The target was an Asp23/Gls24 family envelope stress response protein from Caldisericota.

Target sequence: MSKVIISEEAIESMILNATLGVEGVLDTWKGFEEYIPYMNKDRQHPHGIDFMLADNKLTITVFVIVKYDYNLKKIGEEIQNQIKSQIESMTPFTVTDVNVIIEDIIAQDAIRKK

Starting minibinder sequence: DKKLYIAYFKMVDGKTEAYLVLKDTGEKIKLEKNAELTSELVKDDDGKLEIVLVVIDKDENGNVIDVAFFKLV

A model of the two together, with the target as the first chain:
Amino acid sequence: MSKVIISEEAIESMILNATLGVEGVLDTWKGFEEYIPYMNKDRQHPHGIDFMLADNKLTITVFVIVKYDYNLKKIGEEIQNQIKSQIESMTPFTVTDVNVIIEDIIAQDAIRKK
Amino acid sequence: DKKLYIAYFKMVDGKTEAYLVLKDTGEKIKLEKNAELTSELVKDDDGKLEIVLVVIDKDENGNVIDVAFFKLV
């Protein structure tokens, strides 16, 4: 009997692709994590993505930088929906939690962050 | 002297809860279910443009009942 093995890198890539596919998202960025007390601080996720897999259930946190002049609640909801939809369609996992943190908002014509 | 906030969205039972989180303390302000969260460019006292978070509380019919401003970074 064969089984499917899904690496952490594959899960991270799925989350990253789903997040960056949302209109208004500029990048994933992990700049400040001390105010998020439930974050898994023991794992390194250099793309601003943190997740925990237990019993085929995924808990996911993403940190994003978004464009100015977008509805922030809609961006957050769309990221959550896309991450859940794409992972559950491609894996046997259930996505139970998706946390989205908007770290910064950039109006490139008026304000430069980087 | 500066209170800086971030936006935080948590999915609970497939539905989004929205919060503002104070960067210095992690204190959370839960937004009302009908609230909208957006941003606005404003000038500070030095004439410099900055982005602020705007919370718009609405009633059941979509009428605006309150608007509050919070500093981002």

All structures and binding changes described here were computed predictions, not experimental observations.

The first variant was K23R/L37F. The binder's loop residue Lys23 grazed target Tyr35 and Glu103, while Leu37, on strand 4, lay against target Leu72 and shared a backbone hydrogen bond with it. Judged against the starting design, the pair diminished predicted binding. Arg23 formed a salt bridge with Glu103 and Phe37 kept leucine's interactions, so the contacts did not explain the decline. The starting sequence remained the working design.

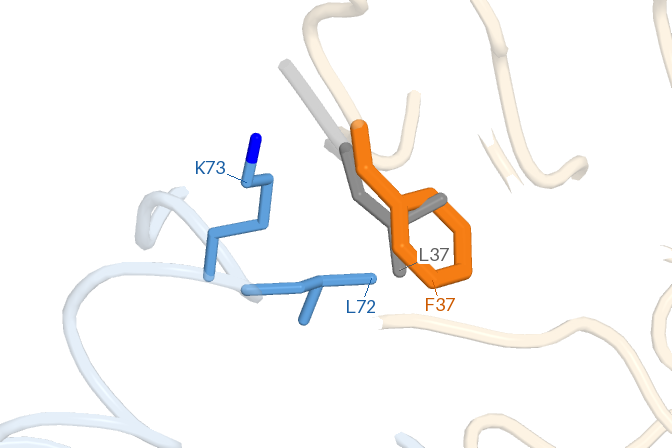
L37F beside target Leu72 and Lys73, with the old side chain gray, the new one orange and target residues blue. Throughout, dashed lines are the polar contacts of just the one model drawn; the text follows the consensus of the predictions, so the two can differ.

A7L/M11I altered strand 1, where Ala7 paired with target Ile102, and Met11 paired with target Val98 while reaching Gln80, Lys84 and Asp97. These mutations lowered predicted affinity. Leu7 added target Leu72, but Ile11 lost Lys84, Asp97 and the backbone bond. A shorter, branched side chain may have been a poor substitute for methionine.

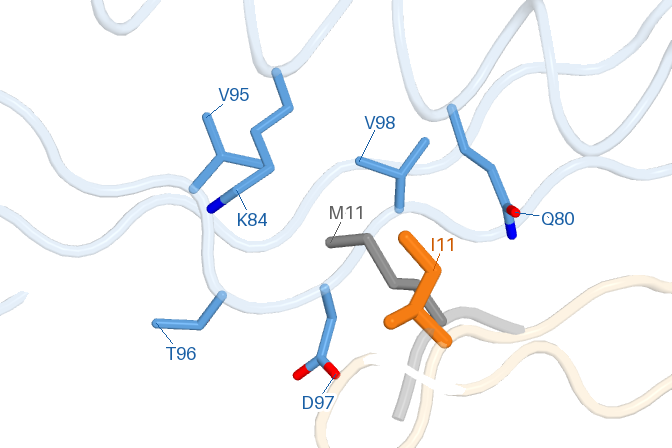
M11I with target Gln80, Lys84, Asp97 and Val98.

I6G/K23R removed a strand 1 side chain that rested on target Ile101 and again replaced the lightly engaged Lys23. This sequence was modelled to bind about as tightly as the working design and was not kept. Arg23 met target Phe32 and bonded to both the side chain and backbone of Glu103. That gain perhaps offset the loss of Ile101 packing and of loop hydrogen bonds to target Lys73.

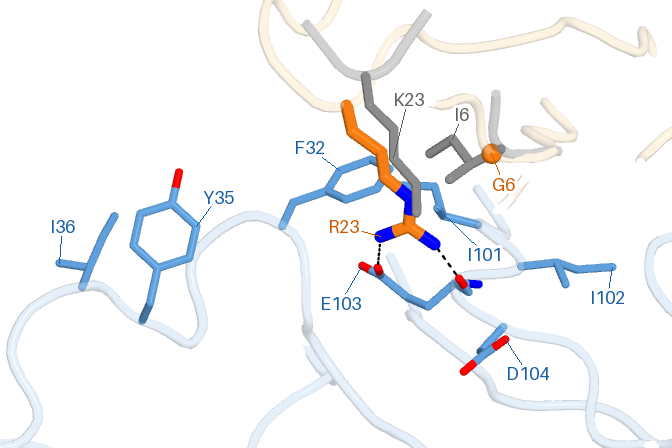
I6G/K23R with target Phe32, Ile101, Ile102 and Glu103.

A35S/V73N changed loop residue Ala35, whose backbone bonded to target Lys73, and the terminal Val73, which brushed target Glu103 and Asp104. The variant showed improved predicted binding and became the working design. Ser35 added a side-chain hydrogen bond to Lys73, which also picked up binder Ala18 and the Glu32 backbone. Since Asn73 stayed peripheral, better engagement of the lysine seemed the likelier cause, though neither mutation was tested alone.

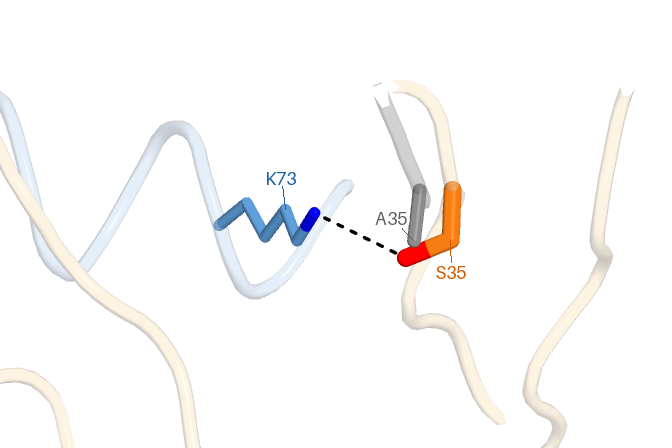
A35S with target Lys73.

F9D/M11T replaced Met11 together with its strand 1 neighbour Phe9, which nestled among target Leu72, Lys73, Gly76, Val100 and Ile102. The variant was expected to fall short of the working design. The pose shifted: Asp9 bonded to target Tyr38, Thr11 found no lasting partner, and Ala7 let go of Ile102. A carboxylate presumably could not satisfy the largely nonpolar site that had held the ring.

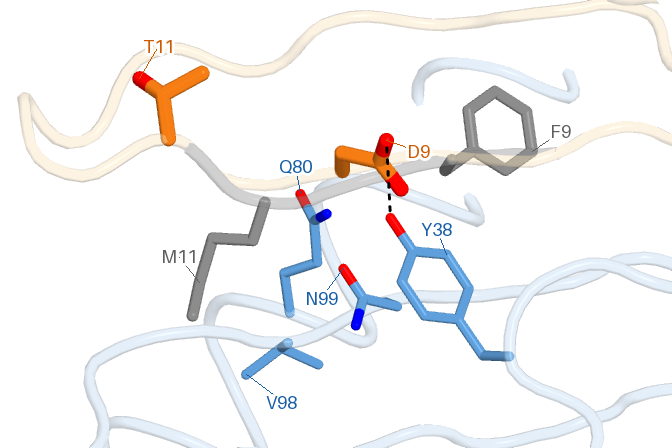
F9D/M11T with target Tyr38, Gln80, Val98 and Asn99, the old binder superimposed on the new pose.

K10R/M11N also fell on strand 1, where Lys10 only skimmed target Gln80, Val98 and Asn99, next to the well-seated Met11. Relative to the working design, it weakened computed binding. Arg10 remained marginal, while Asn11 gave up methionine's packing and its backbone bond to Val98. This again suggested that position 11 needed nonpolar reach.

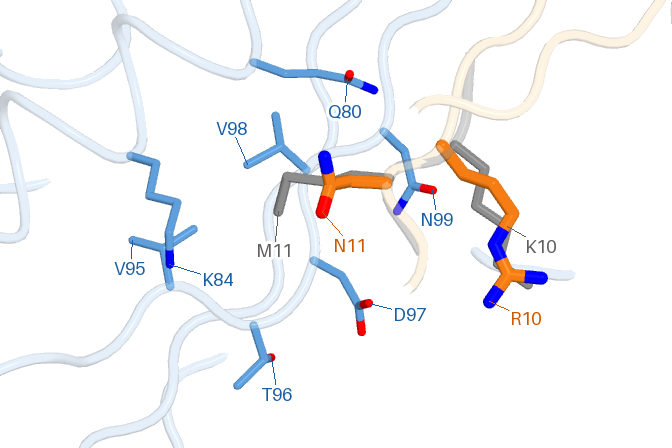
K10R/M11N with target Gln80, Lys84, Val98 and Asn99.

A7I/K23R/L37A changed Lys23, then just within reach of target Tyr35, and the residues paired with target Ile102 and Leu72. The effect was a drop in predicted affinity. Both backbone pairings survived and Arg23 engaged target Glu103, but Ile7 leaned on Leu72 instead of Ile102, and Ser35 lost its side-chain bond to target Lys73. Added bulk at 7 or reduced bulk at 37 could have been responsible.

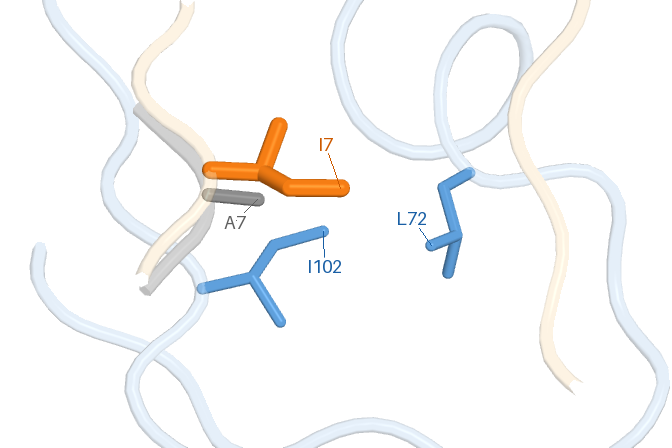
A7I with target Leu72 and Ile102.

F9W/D24E enlarged the ring lying between the target's helix and strand, and lengthened loop residue Asp24, whose backbone bonded to target Tyr35. The sequence was predicted to bind more loosely. Trp9 kept all of phenylalanine's partners without adding any, Glu24 disengaged, and the Ser35 hydroxyl lost target Lys73. Those missing hydrogen bonds may have accounted for the decline.

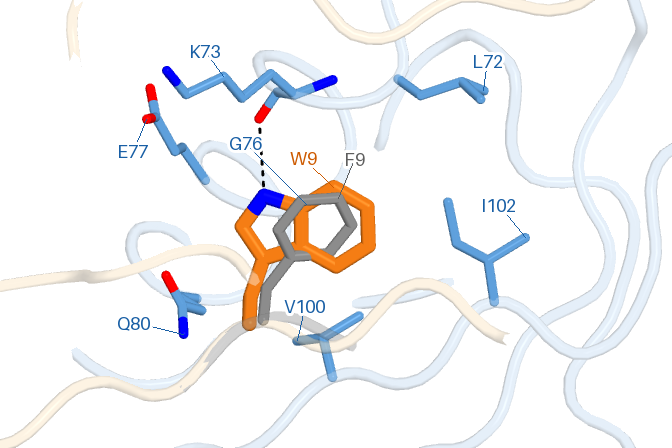
F9W with target Leu72, Lys73, Gly76, Val100 and Ile102.

K23Y/L37Y put tyrosines in place of Lys23, near target Tyr35, and Leu37, against target Leu72. The variant showed greatly reduced predicted binding. It could not be placed reliably on the target, leaving no new contacts to interpret. Crowding at 37 would fit the earlier phenylalanine result, but remained a guess.

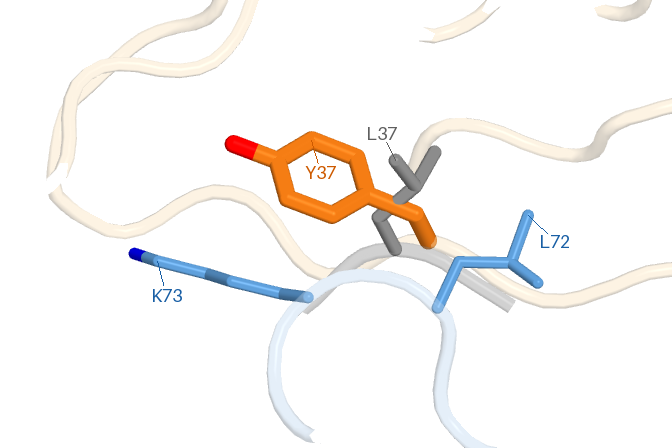
L37Y with target Leu72 and Lys73.

A7P/K23R combined the loop arginine with a replacement for Ala7, which touched target Ile102 and bonded to its backbone. This variant was expected to surpass the working design, and took its place. Pro7 preserved both interactions, evidently bonding through its carbonyl, since proline has no amide hydrogen. Arg23 again bridged to target Glu103. The ring may have stiffened the strand in a suitable shape, though its contribution could not be separated from arginine's.

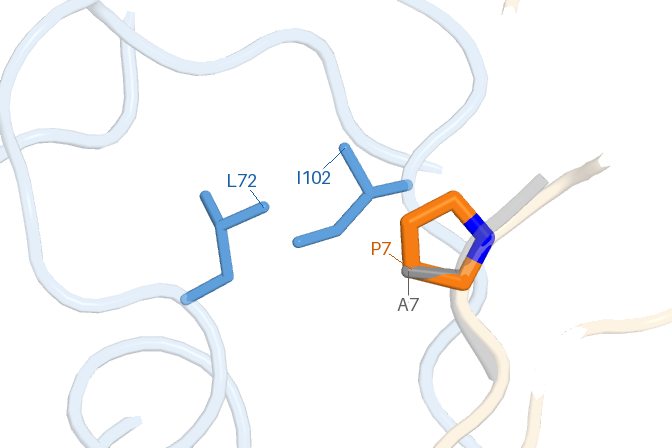
A7P with target Leu72 and Ile102.

P7M/L37V exchanged that proline, against target Ile102, and shortened Leu37, against target Leu72. Compared with the working design, it sharply diminished predicted binding. Both new residues held the old contacts, and Val37 reached target Lys73 as binder Ala18 withdrew from it. Such modest changes hardly explained the drop, but lost rigidity at 7 or a poorer fit at 37 might have.

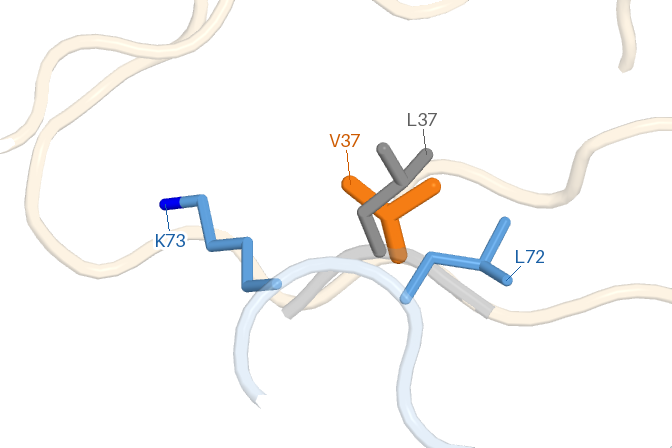
L37V with target Leu72 and Lys73.

M11L/S39N/L72F involved Met11, on target Gln80, Lys84 and Val98; strand 4's Ser39, on target Tyr68; and the binder's own Leu72, near its C terminus, on target Asp104 and Ile105. It left predicted affinity essentially unchanged and was not adopted. Leu11 lost Lys84 but retained the Val98 backbone bond, suggesting that leucine was a passable substitute. Asn39 bonded to the target's Asp69 backbone and Phe72 added target Glu103, without net benefit.

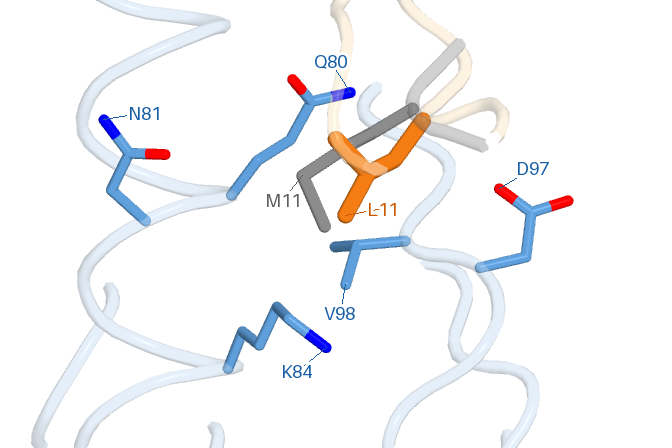
M11L with target Gln80, Lys84 and Val98.

V12S/K28L/I65L changed Val12, on strand 1 at the fringe of target Thr96 and Asp97, along with residues on strands 3 and 6 that had no stable target contact. The sequence was modelled to bind more tightly and became the working design. Ser12 hydrogen-bonded to Asp97, Leu28 grazed target Pro37, and Leu65 stayed clear. A hydroxyl plausibly suited the carboxylate better than valine had, but the mutations came together, and hydrogen bonds to target Asn99 and Gln80 were lost elsewhere.

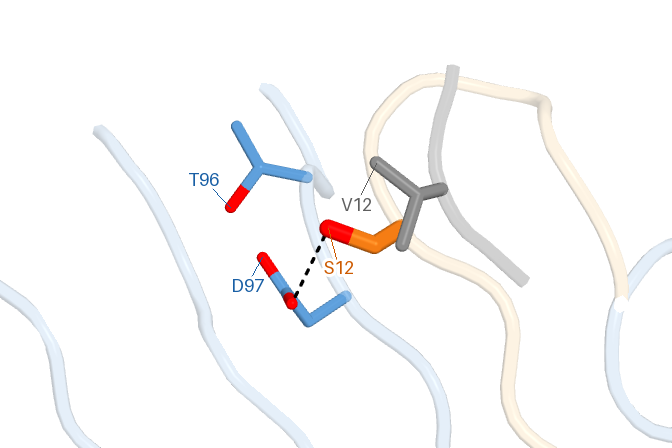
V12S with target Thr96 and Asp97.

P7A/E32V restored alanine opposite target Ile102 and replaced loop residue Glu32, whose backbone bonded to target Lys73. The variant showed much weaker computed binding. Ala7 kept proline's contacts, whereas Val32 lost the hydrogen bond. A more flexible strand, the removal of a negative charge near the lysine, or both could have been costly.

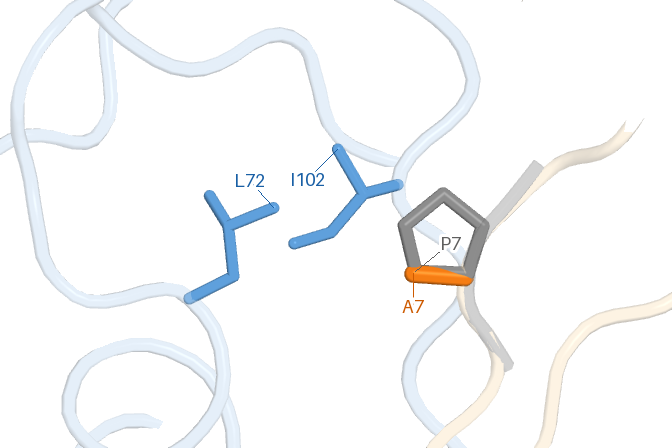
P7A with target Leu72 and Ile102.

D24T/L37A replaced Asp24, by then only lightly touching target Tyr35, and trimmed the leucine against target Leu72. The variant was expected to fall far short of the working design. Thr24 brushed target Pro37. Ala37 kept its backbone pairing and met target Lys73, while nearby Ser39 traded target Tyr68 for Asp69 and Ile105. Leucine may have helped seat strand 4, as every variant replacing it had fared worse, although always with other mutations present.

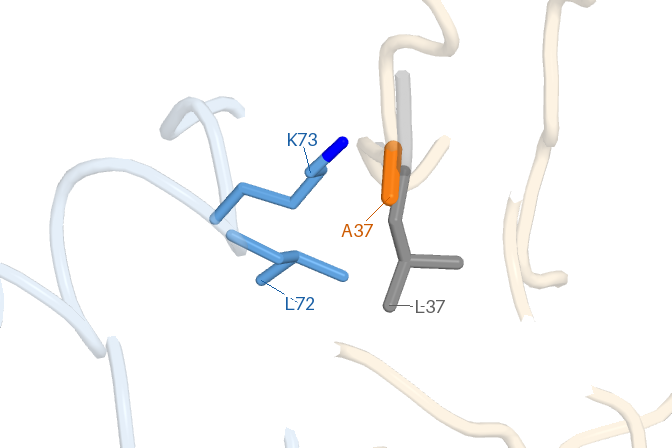
L37A with target Leu72 and Lys73.

R23Y/G26H/E40Q removed Arg23, which in the working design formed a salt bridge with target Glu33 and bonded to the Glu103 backbone. Gly26 on strand 3 and Glu40 on strand 4 scarcely reached target Tyr35 and Tyr68, respectively. Together the mutations lowered predicted affinity. Tyr23 lay against target Phe32, His26 met Tyr35 and Gln40 stayed marginal, while binder Ile6 left target Ile36 and Ile101. The new aromatic packing apparently did not repay the lost interactions.

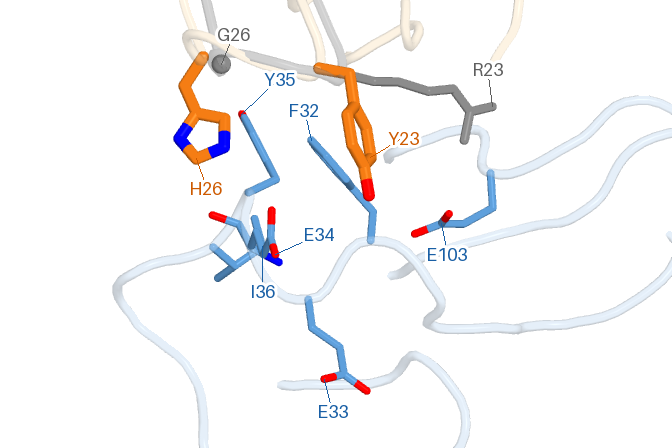
R23Y/G26H with target Phe32, Glu33, Tyr35 and Glu103.

The best design therefore carried A7P/V12S/K23R/K28L/A35S/I65L/V73N. It was predicted to bind far better than the starting sequence, with a confidently modelled interface.

Final sequence: DKKLYIPYFKMSDGKTEAYLVLRDTGELIKLEKNSELTSELVKDDDGKLEIVLVVIDKDENGNVLDVAFFKLN

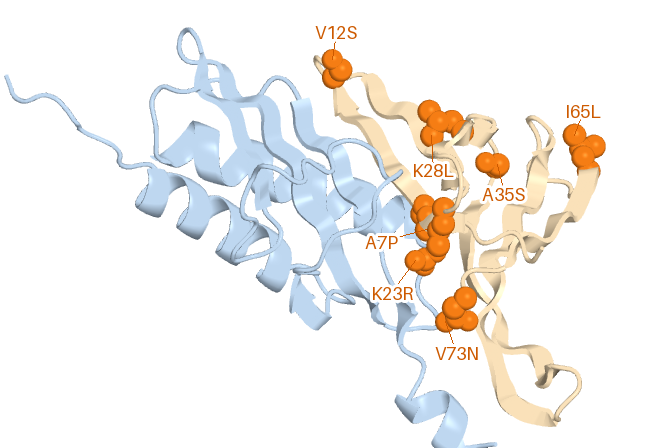
The final complex, with the target pale blue, the binder pale orange and side chains that differ from the start as orange spheres.

Overall, the predictions favored a binder that paired its backbone with target Val98, Val100 and Ile102 through strand 1, and with target Leu72 through strand 4. On the binder, the preferred nonpolar residues were proline at 7, phenylalanine at 9, methionine or perhaps leucine at 11, and leucine at 37. Around them, the favored polar residues were Ser35 and Glu32 at target Lys73, Ser12 at target Asp97, and Arg23 near target Glu33 and Glu103.

The predictions disfavored variants with large side chains at 7, aspartate or tryptophan at 9, short polar or beta-branched residues at 11, tyrosine at 23, and smaller or aromatic residues at 37. Because mutations always came in combination, these preferences remained inferences, but they suggested that well-fitted side chains and intact backbone pairing mattered more than simply adding contacts.